Client: My target is a nuclear transport factor 2 family protein from Actinomycetes: MTTTEIQNTERVTKIFEAFGRGDVAYILDQLADDARFVSHLDPVVPWAGEFSGKDNVARFFQALGGSVDVTDHPVNAVVAQDDTVVAMGDVSFSVRETGKIGSSSWVYIFKLANGQVHSYDQFNDPGLAEAFR

The starting design is a 69-residue minibinder: SPKRKRLRALMQIAVSMLHYFDEEKFIEVLKEYGADELAEQLEEFAEILEDMTPEEIAEELEELEEEEQ

Modelled complex:
């Protein structure tokens, strides 16, 4: 791995650690001002779709945190190429409104530049959306 | 080894991509990011995996993990 790839992997790892402790402020501080988050998910999921700019990314996390209680989010693999980091893992959660238990596998794609996250794309297996049905 | 760790991670991602995600959209995003080599590697793994049984996939992942020390 190049120096840039090592640094990008470390930044993504710290973002996952912050997510695990609910530290959204830390995550927002790692973003470019115009960062774009895209969740490629059925609209039944409250944080599905596109969120551009830090204010809208804050709304992404508000929708996520307000709708589910994430109980486990293991990161199982990470690869980096230049300014791109791809991570994969699993998530376990309960839906706050119903108490329904859900789980899903996920893959996240991060684009970084100058030590900041510029783009994030989220993919999940159908189990995530099914938990909201 | 670092090389074997990367291969294991790529195989895991490709399995998820083939079975759970919209492969075309996932690859398109990687190319939009400029990660063309990674996109090509994942497509290559996807082709190989289509010819493998779940048992063969599990054995290959285990072999790569055992040498990841």

Where does it sit?

Consultant: On a sheet of the target, where V79, V86, M88, V107, I109 and F123 form a hydrophobic surface, bordered by H40, Q81, K111 and D121. The binder covers it mainly with its first two helices and the beginning of its third. All structures and effects here come from computation, not experiment.

Client: Round one changes the binder's second helix with Y33D. What happens?

Consultant: Predicted affinity hardly moves. The tyrosine lies against the target's I109, F110, K111 and S119 and hydrogen bonds to K111 and D121, while aspartate only grazes K111 and H118. The binder's V29 and L30 gain backbone hydrogen bonds to K111, which may compensate. The starting design stays.

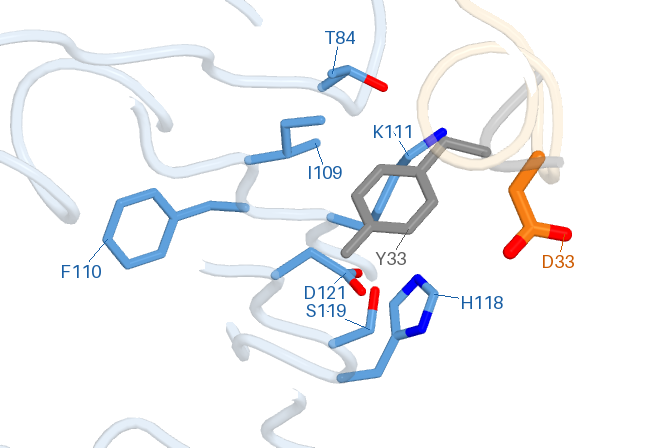
Y33D near the target's I109, K111 and D121, with the old side chain gray, the new one orange and target residues blue. The close-ups each come from a single predicted structure, whose polar contacts are dashed; the description keeps to bonds found in a majority of the models.

Client: What about A9F+F26V?

Consultant: It is predicted to bind far worse, and the model cannot place it reliably. The binder's A9, in the first helix, just brushes the target's A77, V78 and V79, while F26, in the second, covers V107, I109 and F123. Crowding at one spot and a cavity at the other are both plausible.

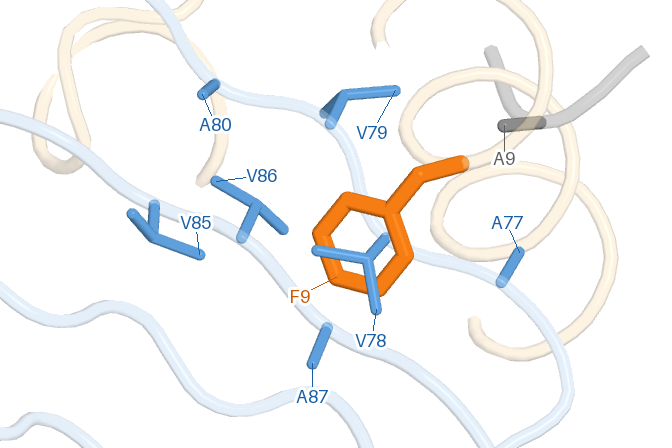
A9F, overlaid on the earlier design's pose, near the target's A77, V78 and V79.

Client: And A9L alone?

Consultant: Predicted affinity falls. Leucine makes fuller contact with the target's A77 and V79 than alanine does, but more contact need not mean a better fit. Perhaps the helix sits too close to the sheet here to take a larger side chain comfortably.

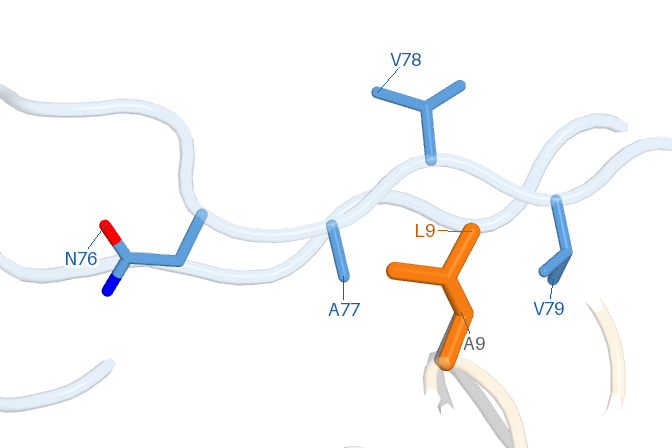
A9L beside the target's A77, V78 and V79.

Client: How does M17F fare?

Consultant: Predicted binding is essentially unchanged. Neither side chain at this first-helix position touches the target consistently. The binder's F26 picks up the target's V86, without evident benefit, so we keep the starting design.

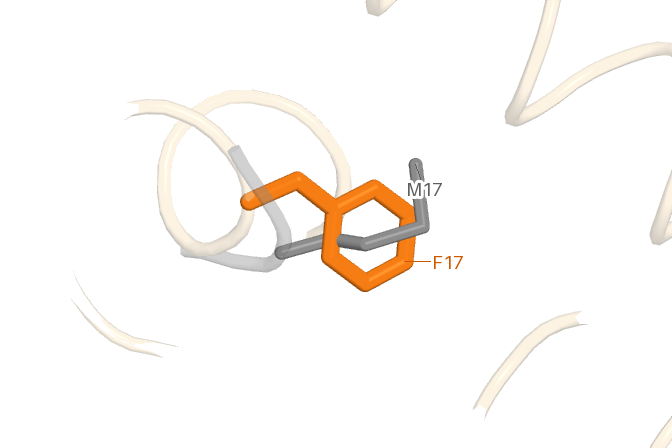
M17F, with no target residue close enough to be drawn.

Client: What if we combine A9L+Y33F?

Consultant: That is a poorer predicted binder. Leucine again meets the target's A77 and V79. Phenylalanine keeps the tyrosine's ring contacts but loses its hydrogen bonds to K111 and D121, and the binder's L10 and Q12 slip off the target's V79 and M88. Since A9L alone is also unfavorable, Y33F need not be responsible.

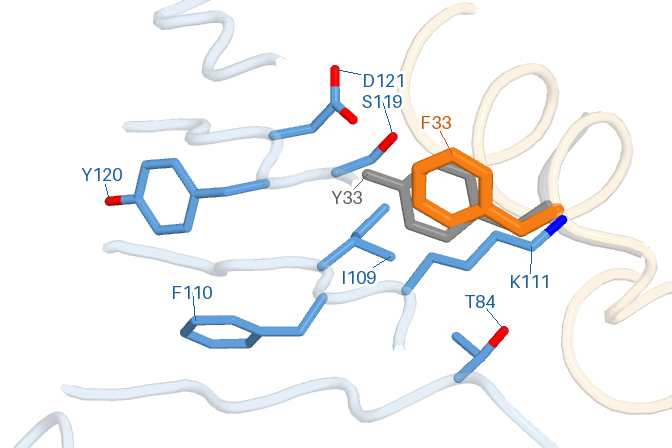
Y33F beside the target's I109, F110, K111 and D121.

Client: Round six is Y33N+D36N.

Consultant: This pair is predicted to boost binding and becomes the best design so far. Asparagine 33 gives up the ring's broad contact and the bond to the target's D121, but still rests against K111 with a backbone hydrogen bond. Position 36, in the third helix, only skims the target's Q81 either way. Removing a negative charge there might suit a target with several acidic residues nearby, but the contacts don't explain the gain, and neither mutation can take sole credit.

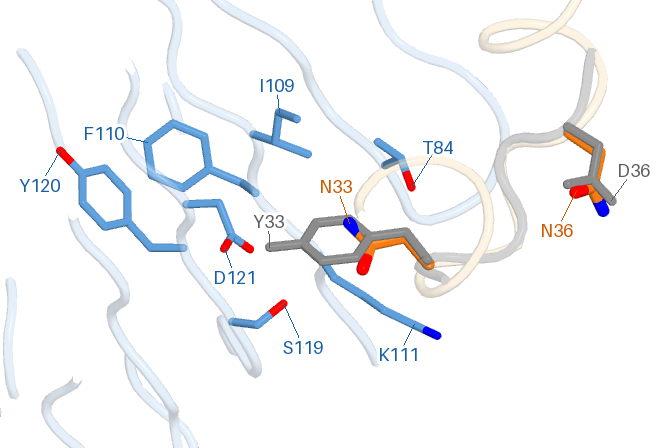
Y33N+D36N, with the target's I109, K111 and D121 among the residues drawn.

Client: Building on that, what does K25E do?

Consultant: It leaves predicted affinity about level. Like the lysine, this second-helix glutamate lies along the target's H40 and F123, and it adds a hydrogen bond to H40. An exposed bond may gain little over bonding to water. The lysine stays.

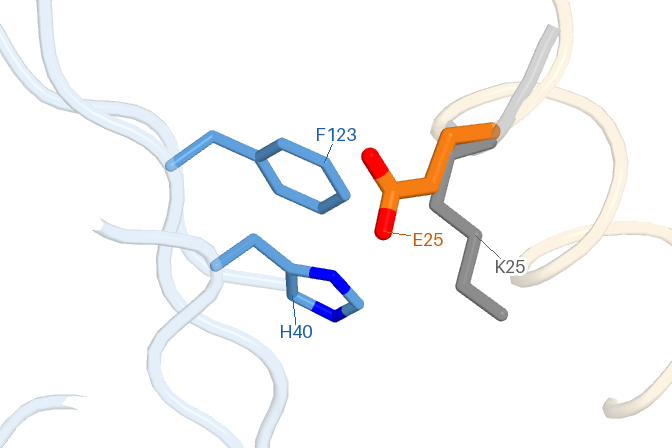
K25E next to the target's H40 and F123.

Client: And F26Y+E32Q?

Consultant: Predicted affinity falls sharply. Tyrosine covers the same target residues as phenylalanine, V107, I109 and F123, and position 32 stays clear of the target in both forms. I suspect the cost of burying a hydroxyl on a hydrophobic patch, though the two mutations aren't separated.

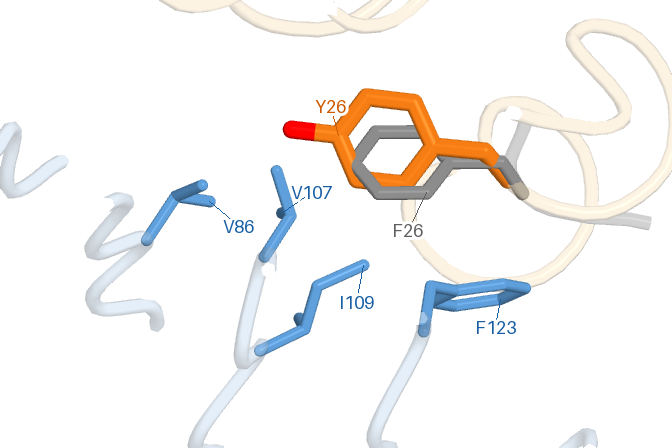
F26Y among the target's V86, V107, I109 and F123.

Client: How about F26Q+L30A?

Consultant: It is computed to be highly unfavorable, with no dependable bound structure. Before the change, the binder's F26 and L30, a helical turn apart, both press on the target's I109. Making one polar and shortening the other probably strips much of the hydrophobic face from that helix.

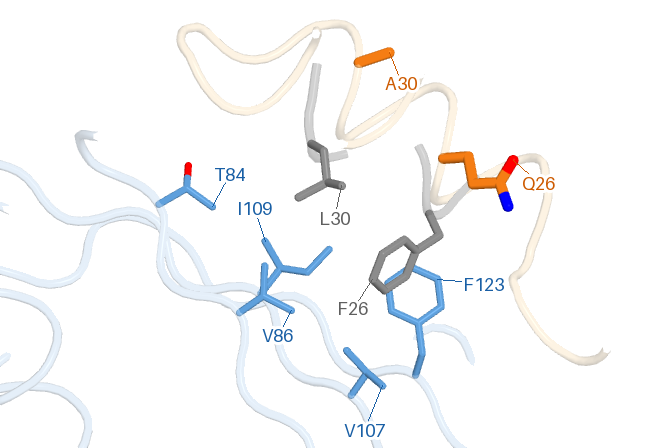
F26Q+L30A, overlaid on the earlier design's pose, near the target's V107, I109 and F123.

Client: What comes of K25I+E37R?

Consultant: It is predicted to bind about as well, so it isn't adopted. Isoleucine meets the target's H40 and F123 just as lysine does, and third-helix position 37 only grazes the target's Q81 with either charge. Position 25 seems indifferent among positive, negative and nonpolar side chains.

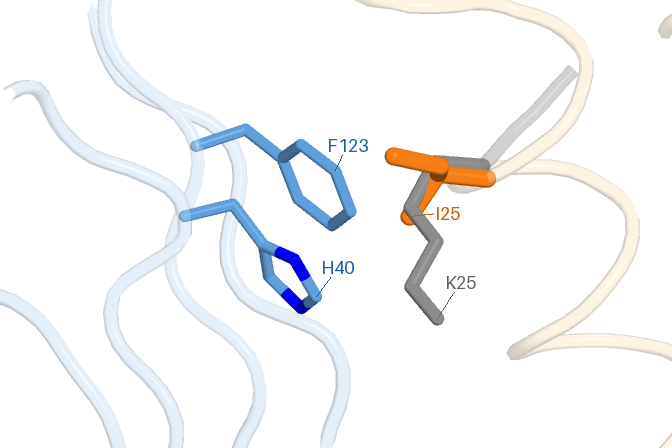
K25I next to the target's H40 and F123.

Client: And V29Q, further along the second helix?

Consultant: V29Q is predicted to diminish binding. Glutamine keeps valine's neighbors, the target's I109 and D121, while the binder's F21 loses touch with the target's N124. A compact nonpolar group probably suits I109 better than a flexible amide does.

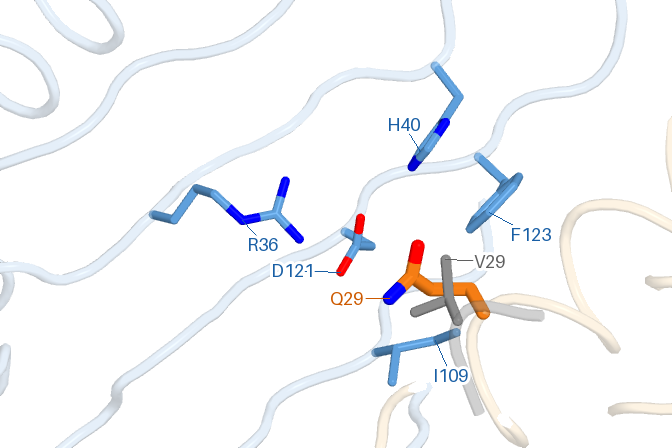
V29Q near the target's I109, D121 and F123.

Client: Round twelve brings F26M+E32D.

Consultant: The result is a poorer predicted binder. Methionine still reaches the target's V107 and F123 but no longer I109, and position 32 remains away from the interface. Being hydrophobic may not suffice at 26, where the broad ring seems to matter, although aspartate could also weaken the helix.

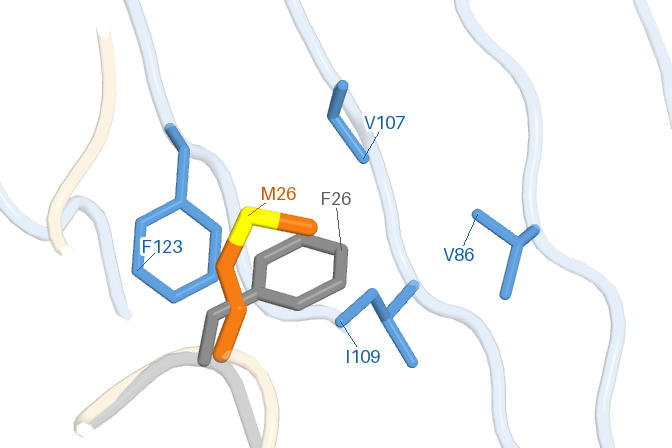
F26M among the target's V86, V107, I109 and F123.

Client: What about I13F+N33D?

Consultant: It is predicted to bind much worse. In the first helix, I13 rests on the target's V86 and M88, and phenylalanine spreads further, to A77, V79, A87 and V107, possibly wedging the surfaces apart. Aspartate 33 keeps the K111 contacts but brings its charge close to the target's equally negative D121. Either could hurt, though aspartate 33 is tolerated in round one.

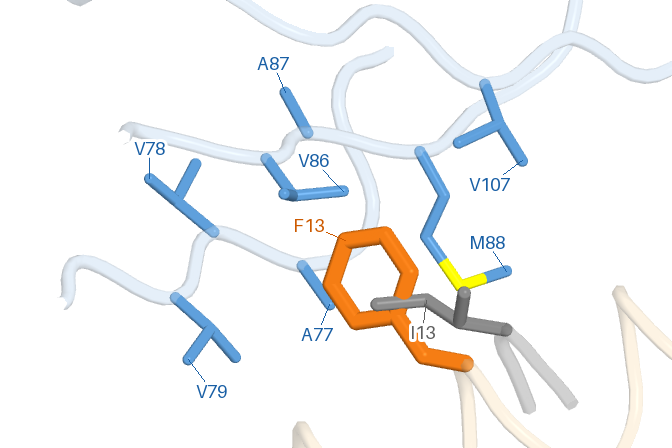
I13F facing the target's V79, V86, M88 and V107.

Client: What is the effect of L10R?

Consultant: Predicted affinity drops steeply. Arginine still touches the target's V79, as leucine does, but the binder's R6 loses its hydrogen bond to the backbone of the target's A80. A charged group probably suits that valine poorly, and it may also repel R6, one helical turn away.

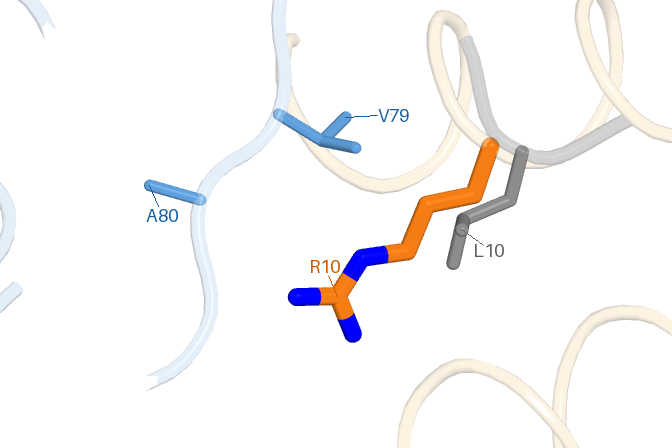
L10R beside the target's V79 and A80.

Client: And L38I, in the third helix?

Consultant: L38I is computed to be favorable and gives us a new best design so far. Isoleucine keeps the leucine's contact and backbone hydrogen bond with the target's Q81, and also reaches V79. The binder's R6 now leans on V79 too, and its E37 gains a backbone hydrogen bond to Q81, though K25 leaves the target's F123. Branching nearer the backbone may seat this end more snugly against the strand.

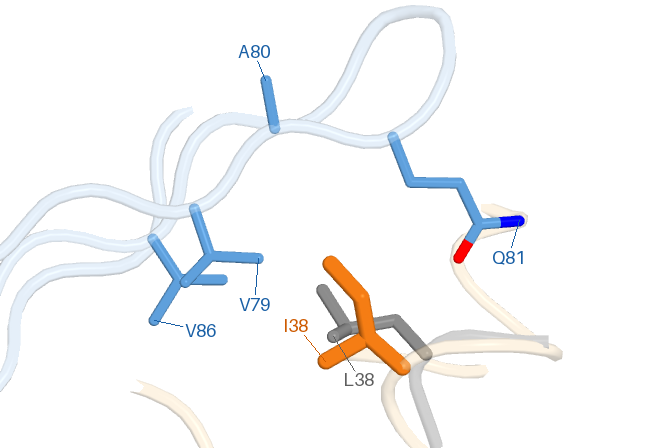
L38I near the target's V79, Q81 and V86.

Client: From there, how does A9G+Q12K do?

Consultant: It is predicted to bind worse. Glycine still skims the target's A77 and V79 but loses alanine's faint touch on M88, while lysine lies on M88 as glutamine does. The contacts change little. Glycine may loosen the first helix, but I can't exclude the new charge.

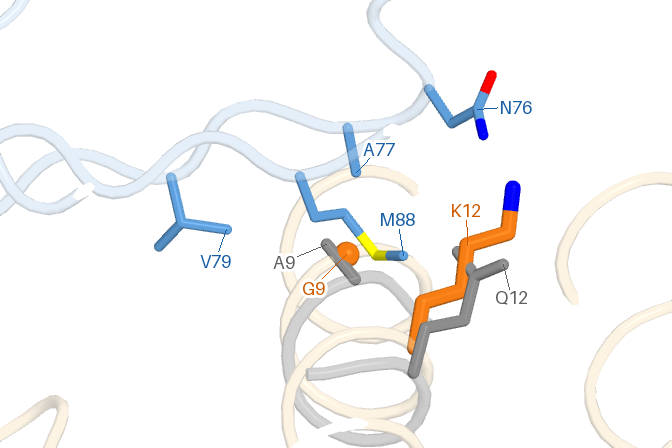
A9G+Q12K near the target's A77, V79 and M88.

Client: What does S16V do?

Consultant: It makes no real difference to predicted binding. Both side chains at this first-helix position only brush the target's M88, S105 and V107. The binder's N33 gains a backbone hydrogen bond to the target's T84, while R6 loses contact with V79. Serine stays.

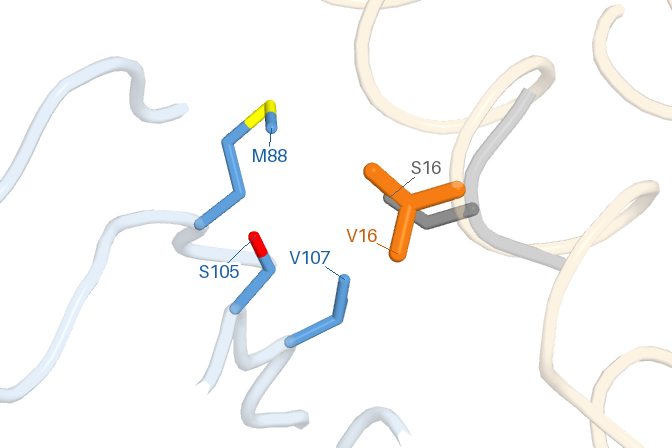
S16V facing the target's M88, S105 and V107.

Client: And P2E+S16V together?

Consultant: Predicted affinity again holds steady. Position 2, at the binder's tip, is clear of the target before and after. Valine now sits firmly against the target's V107, while the binder's I38 loses V79, so small contact shifts like these deserve caution. Neither mutation is kept.

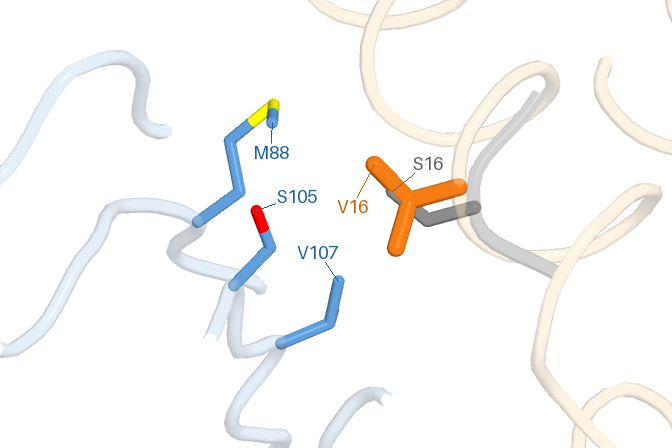
S16V in the P2E+S16V variant, beside the target's M88, S105 and V107.

Client: So which design is best overall?

Consultant: The one carrying Y33N+D36N+L38I, a better predicted binder than the start, with a confidently modelled interface: SPKRKRLRALMQIAVSMLHYFDEEKFIEVLKENGANEIAEQLEEFAEILEDMTPEEIAEELEELEEEEQ

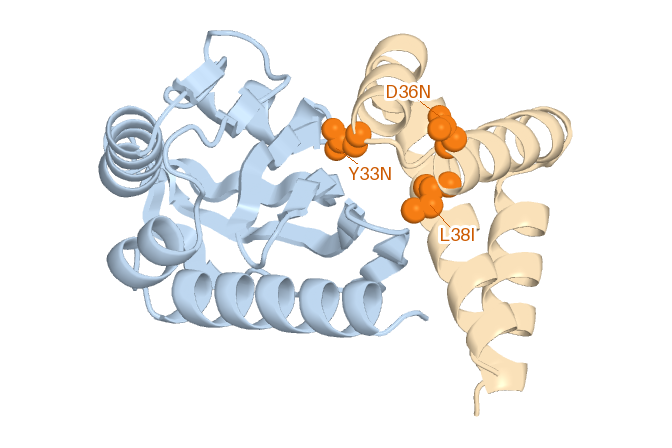
The whole final complex, with the target pale blue, the binder pale orange and side chains that differ from the start as orange spheres.

Client: What does this target want from a binder?

Consultant: The predictions favor well-fitted hydrophobic side chains across its sheet. On the target's V107, I109 and F123, that means the binder's F26, flanked by F21, V29 and L30. Every variant replacing F26 is predicted to bind worse, although each carries a second mutation. Around the target's V79 and M88, they favor aliphatic L10, I13 and I38, with a small alanine at 9.

At the rim, the favored design hydrogen bonds from the binder's R6 to the target's A80, from N33 to K111, and from E37 and I38 to Q81, all involving backbone atoms. Neutral asparagines at 33 and 36 are favored as a pair, while binder positions 2, 16, 17 and 25 tolerate the changes tried.

The predictions argue against a positive charge at binder position 10, a long polar side chain at 29 and extra bulk at 9. Less certainly, because these come from paired mutations, they suggest avoiding a polar or smaller residue at 26, glycine at 9, an aromatic ring at 13 and a negative charge close to the target's D121.